Fitting an antibody to a plant aminopeptidase domain

An asparagine, able both to give and to accept hydrogen bonds, stood beside a glycine in a short loop between two helices. That loop belonged to the target, a peptidase M1 alanyl aminopeptidase C-terminal domain-containing protein from green plants, of which the sequence used may be just one domain.

Target sequence: MTLHMSIHRQTAVYSLIGGFCGSPVNFHAKDGSGYNFLGEIVLQLDKINPQVASRMVSAFSRWRRFDESRQKLAKAQLEKIISANGLSENVFEIASKSLAV

The binder was an antibody Fv, made of a heavy and a light variable domain.

Starting sequences: VH: DVQLQESGPSLVKPSQTLSLTCSVTGDSVRYNQWSWIRKFPGNRLEYMGYVYLIGSTYYNPSLKSRISITRDTSKNQYYLDLNSVTTEDTATYYCANASMVYWGQGTLVTVSA VL: DIVLTQSPATLSVTPGNSVSLSCRASQSVGKRVHWYQQKSHESPRLLIKFASTLLSGIPSRFSGSGSGTDFTLSINSVETEDFGMYFCQQRFSDPLTFGGGTKLEIK

Every structure and every effect on binding here was a computational judgment, not a measurement. Residues are numbered sequentially along each chain, not by an antibody scheme, and antibody residues are marked heavy or light. Each round mutated the working design, the best so far, and was compared with it. At the outset, the antibody could not be placed on the target with confidence.

Round 1. Versus the working design, heavy A98E was predicted to bind worse. It replaced a methyl group in CDR-H3 with a longer, negatively charged side chain. Neither version had a dependable placement, so no contact could explain the loss, and alanine stayed.

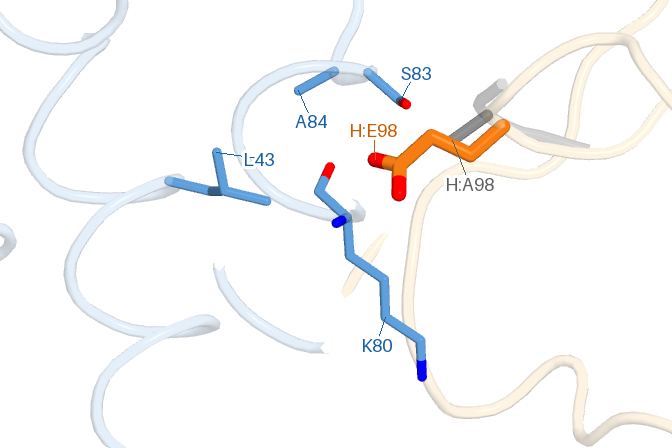
Heavy A98E with target L43, K80, S83 and A84; in all close-ups the old side chain is gray, the new one orange and the target's residues blue. Here and below, any dashes link polar atoms that lie close in one sampled model; only those that persist from model to model count as bonds in the text.

Round 2. Heavy S99K weakened predicted binding to the target. The next position in CDR-H3 traded a small hydroxyl for a long, positive side chain. Bulk or charge may have been unwelcome in this short loop, but with the complex still unresolved that was only a guess.

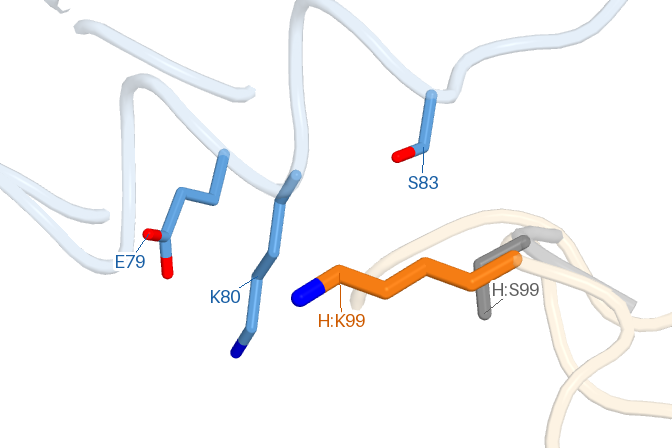
Heavy S99K with target E79, K80 and S83.

Round 3. Light S93G was probably indistinguishable from the working design in predicted affinity. Removing the side chain would allow the CDR-L3 backbone more freedom, yet the antibody still found no settled position. Serine was retained.

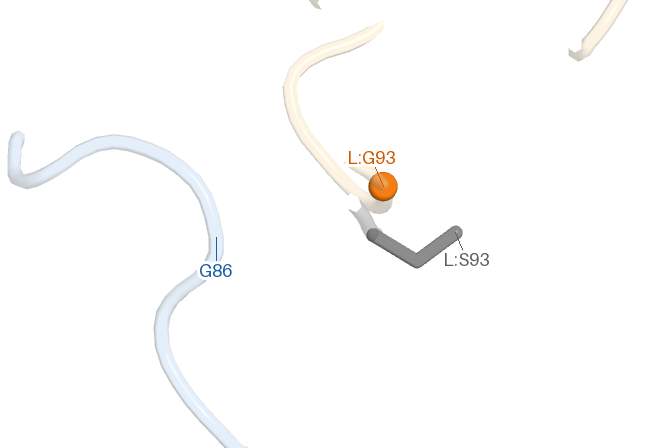
Light S93G with target G86.

Round 4. The heavy Y50H variant was computed to bind worse and was dropped. A smaller, more polar ring replaced the tyrosine at the start of CDR-H2. Both complexes were too uncertain to show what the tyrosine had offered.

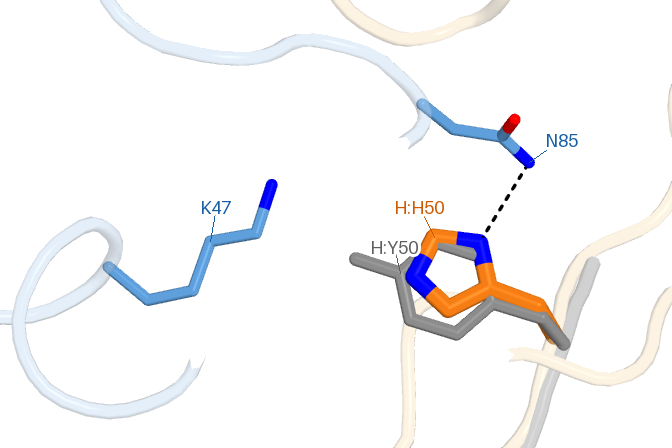
Heavy Y50H with target K47 and N85.

Round 5. Compared with the working design, heavy I54V was expected to bind about equally well. This CDR-H2 residue lost one carbon while remaining branched and hydrophobic. No reliable contacts emerged, and the starting sequence remained the working design.

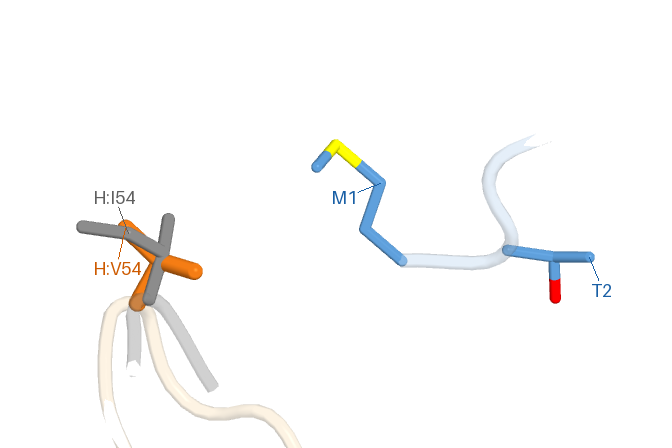
Heavy I54V with target M1 and T2.

Round 6. Light L96V strengthened predicted binding and was carried forward. With leucine at this CDR-L3 position the placement had been uncertain; with valine a defined interface appeared, in which light V96 rested against target N85, the loop asparagine. The shorter side chain plausibly left room for the target loop to seat while still offering it a surface to lean on.

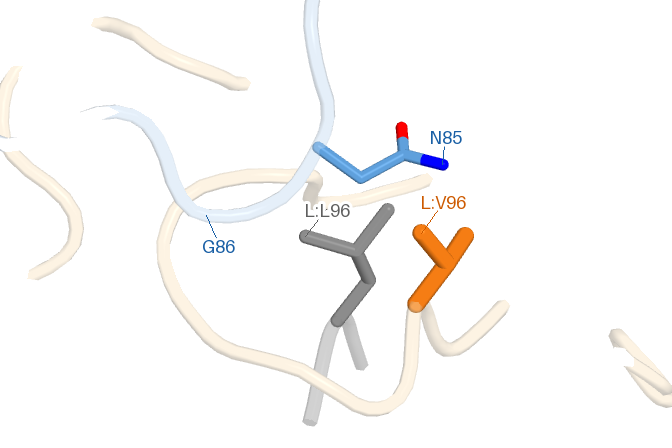
Light L96V with target N85 and G86.

Round 7. Heavy Y52L probably left predicted affinity about where it was. The CDR-H2 tyrosine had hydrogen-bonded to target E40 and lain against target L43, whereas leucine made no consistent contact. Heavy Y31 also lost its contact with target E40, and heavy N32 its backbone hydrogen bond to that residue, while heavy I54 came to rest on it. The new contact may have partly compensated, but the mutation was not adopted.

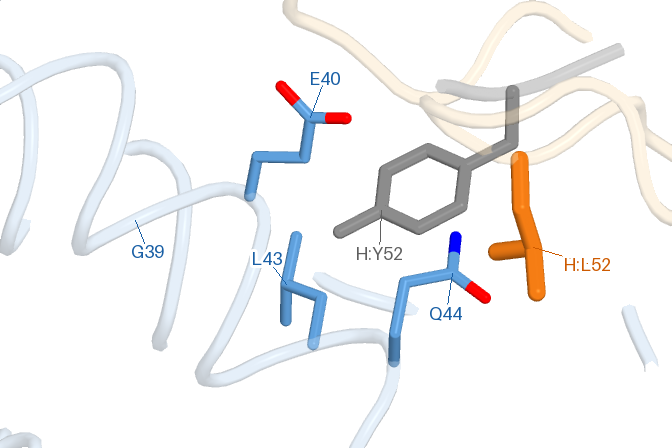
Heavy Y52L with target G39, E40, L43 and Q44.

Round 8. The variant combining heavy Q33Y and light R32S was predicted to bind far worse and was discarded. Heavy Q33, in CDR-H1, had sat against target A84. Light R32, in CDR-L1, had hydrogen-bonded to the backbone of target L87, formed a salt bridge with target E89 and lain against target F92. After the mutations, the antibody could no longer be positioned reliably. Serine lacks the reach and charge for the arginine's work, and tyrosine might have crowded target A84, but this round could not apportion the blame.

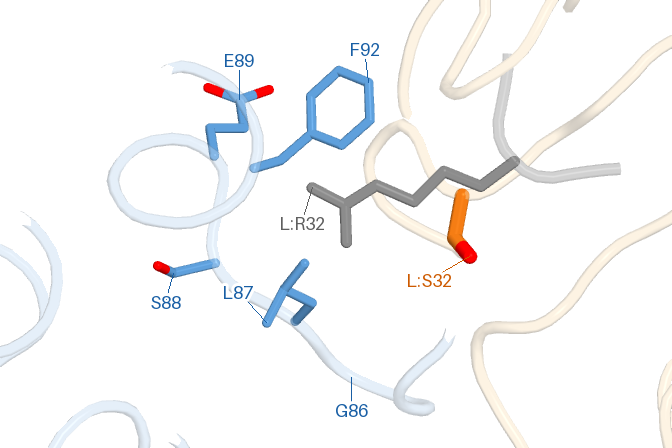
Light R32S with target G86, L87, S88, E89 and F92.

Round 9. Against the working design, heavy D27E was modelled as binding about equally well. The CDR-H1 aspartate had made no lasting contact, and the longer glutamate only grazed target K80, without forming a salt bridge. Elsewhere, light R91 gained a hydrogen bond to target N85, and heavy N32 lost its backbone bond to target E40. Aspartate was kept.

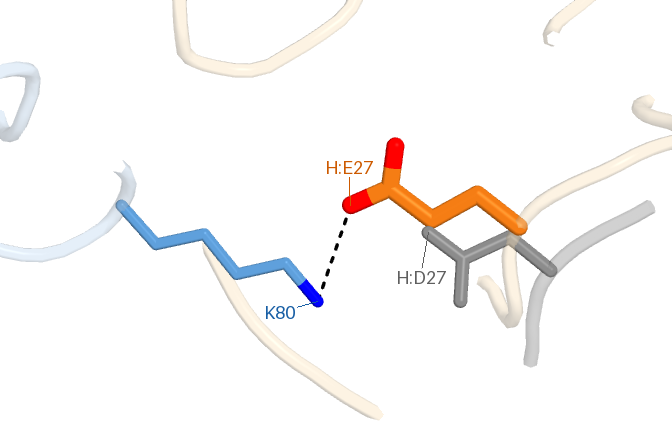
Heavy D27E with target K80.

Round 10. Heavy I54S together with light F92L left predicted binding essentially unchanged. Heavy I54 had lain against target M1, while the serine merely brushed target Q44. In CDR-L3, light F92 had leaned on target E89, while the leucine skimmed target G86 and E89. Hydrogen bonds appeared from heavy Y52 to the backbone of target L43 and from light R91 to target N85, and the heavy N32 backbone bond to target E40 disappeared. Polar gains may have offset the thinner packing; neither mutation was retained.

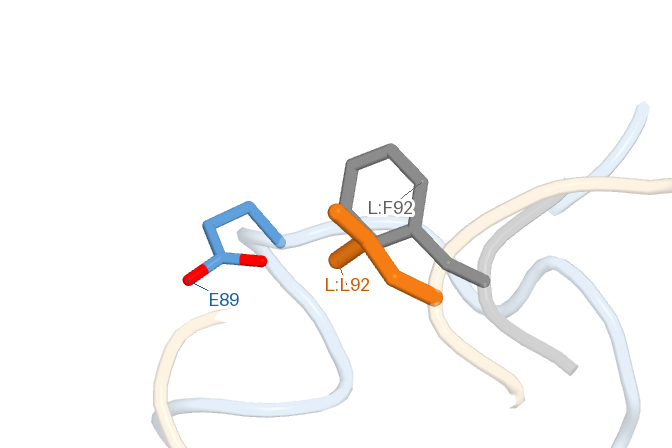
Light F92L with target E89.

Round 11. Heavy Y31N with light D94E was probably tighter than the working design, by prediction, and both were adopted. In CDR-H1, heavy Y31 had covered target N36 and E40; the asparagine made only glancing contact with target E40. Heavy N32 also lost its backbone bond to target E40 and its packing against target K80. In CDR-L3, light E94 preserved the aspartate's salt bridge with target K47 and its contact with target N85, and reached target G86 as well. The extra methylene may have fitted the loop better, or losing the ring may have eased the approach, but neither mutation was tested alone.

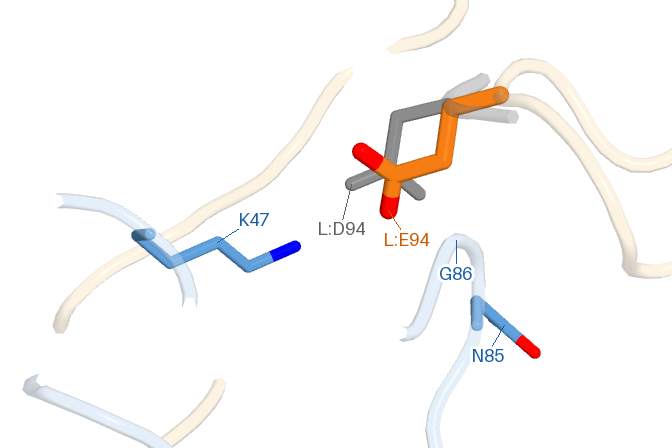
Light D94E with target K47, N85 and G86.

Round 12. The light F92Y variant brought no predicted gain or loss and was set aside. Phenylalanine had rested on target E89, whereas tyrosine lightly touched target G86, L87 and E89, with no hydrogen bond to the target from its hydroxyl. Along with the leucine in round 10, this suggested a tolerant position.

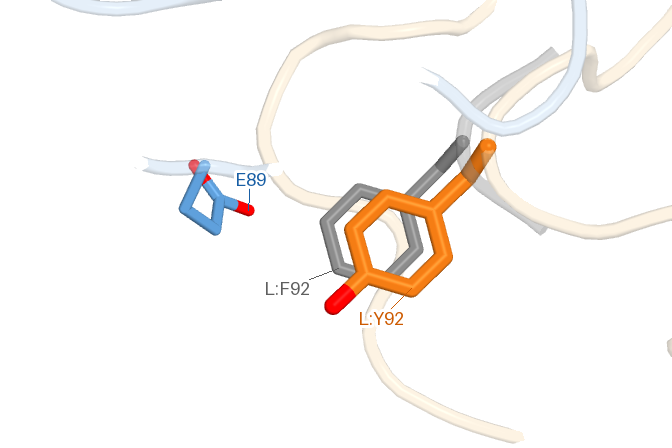
Light F92Y with target E89.

Round 13. Relative to the working design, light R32Y was computed to bind far worse. The arginine had again joined the backbone of target L87, the carboxylate of target E89 and the ring of target F92; with tyrosine, confidence in the whole placement collapsed. A ring can pack and a hydroxyl can donate a hydrogen bond, but neither supplies a positive charge on a long, flexible arm. This single mutation isolated the arginine's importance and made its removal a likely contributor in round 8. Arginine stayed.

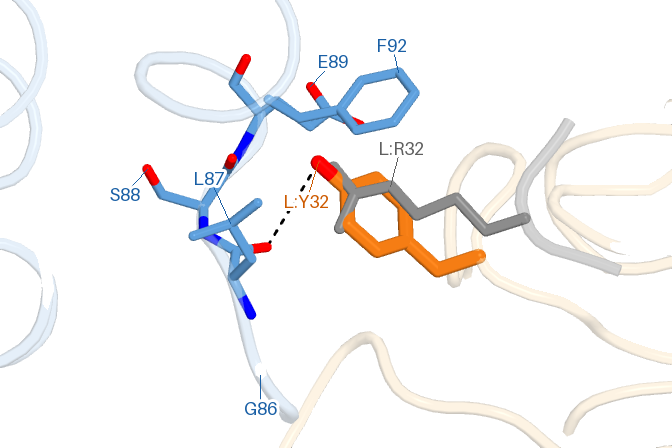
Light R32Y with target G86, L87, S88, E89 and F92.

Round 14. Heavy L53I left modelled binding to the target about the same. Leucine and isoleucine each lay against target E40 from CDR-H2. Moving the branch changed neither the size nor the hydrophobic character of the side chain, and leucine remained.

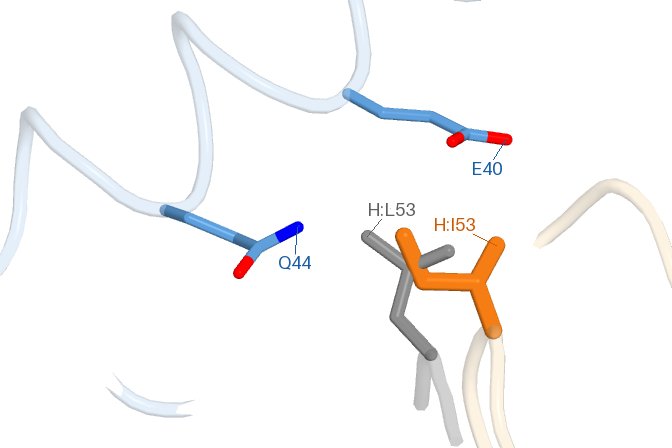
Heavy L53I with target E40 and Q44.

Round 15. Light R91N was probably tighter in predicted binding, and it entered the working design. The CDR-L3 arginine had hydrogen-bonded to the backbone of target S83 and to target N85, while its own backbone bonded to that of target G86. Asparagine preserved all of this and also nestled against target N85. A compact amide apparently satisfied the same partners with a closer fit, and it has less flexibility to lose on binding.

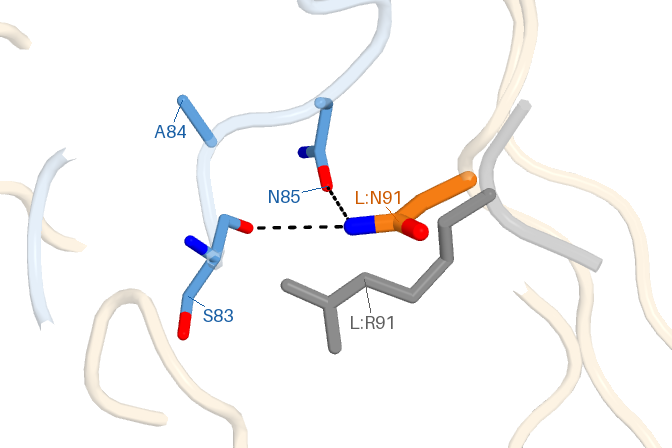
Light R91N with target S83, A84 and N85.

Round 16. The heavy L53A variant was predicted to bind better and was kept. Like leucine, alanine lay against target E40, but its backbone now hydrogen-bonded to that residue too. Since the equally bulky isoleucine had changed little, size seemed to be what mattered: a methyl group probably let the main chain come within reach of the glutamate.

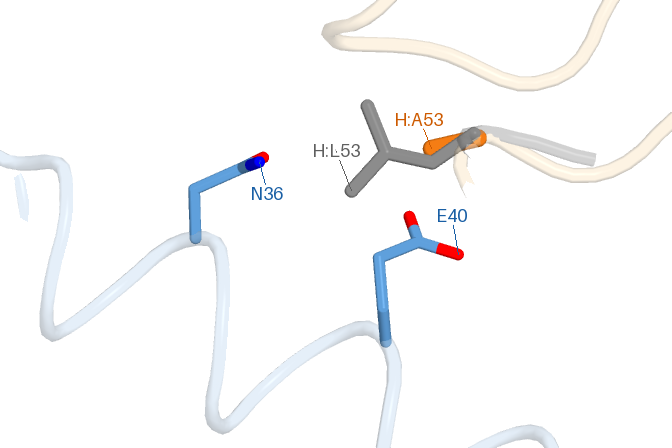
Heavy L53A with target N36 and E40.

Round 17. Versus the working design, light K31I was expected to bind about equally well. The CDR-L1 lysine had no persistent target contact, while isoleucine settled against target F92. The contacts did not explain why this hydrophobic pairing brought no gain, and lysine was retained.

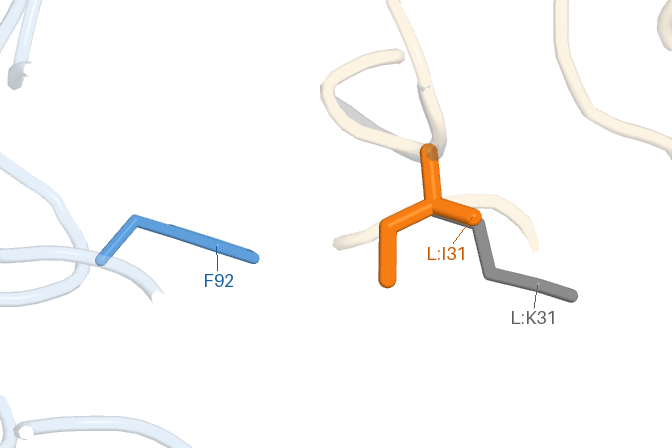
Light K31I with target F92.

The best design overall came from round 16 and carried heavy Y31N and L53A with light R91N, D94E and L96V. It was predicted to bind far better than the start, and its interface was modelled with confidence.

Final sequences: VH: DVQLQESGPSLVKPSQTLSLTCSVTGDSVRNNQWSWIRKFPGNRLEYMGYVYAIGSTYYNPSLKSRISITRDTSKNQYYLDLNSVTTEDTATYYCANASMVYWGQGTLVTVSA VL: DIVLTQSPATLSVTPGNSVSLSCRASQSVGKRVHWYQQKSHESPRLLIKFASTLLSGIPSRFSGSGSGTDFTLSINSVETEDFGMYFCQQNFSEPVTFGGGTKLEIK

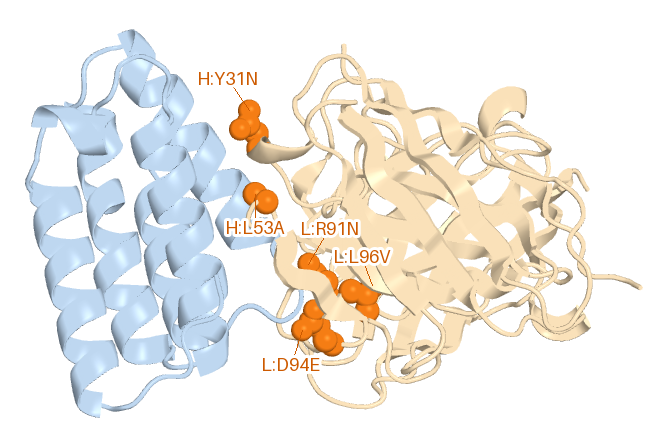
The whole final complex, with the target pale blue, the antibody pale orange and side chains that differ from the start as orange spheres.

The predictions favored a close fit around the target loop at N85. In the final model, that residue took hydrogen bonds from light N91 and the framework residue heavy Y47, and was enclosed by heavy Y50 and light N91, E94 and V96. A compact amide suited light 91, where it also bonded to the backbone of target S83, and a small branched side chain suited light 96. An acid at light 94 paired with target K47.

Beside that loop, the predictions strongly favored arginine at light 32. In the final model it held the backbone of target L87 and lay against target F92, although the earlier salt bridge with target E89 was no longer evident. Light F50 supplied an aromatic surface for target I82 and F92.

On the helix bearing target E40 and Q44, the models favored alanine at heavy 53, with its backbone bonded to target E40. Heavy Q33 and S56 offered hydrogen bonds to target E40 and Q44 respectively, heavy Y52 and I54 added packing, and heavy N31 and N32 bonded to target K80 on another helix.

Above all, the predictions argued against replacing light R32, and they preferred smaller residues to leucine at heavy 53 and light 96. Long charged side chains at heavy 98 and 99 and histidine at heavy 50 were also disfavored, though only before the complex had a settled geometry. Added contacts at heavy 27 or light 31 earned no predicted benefit.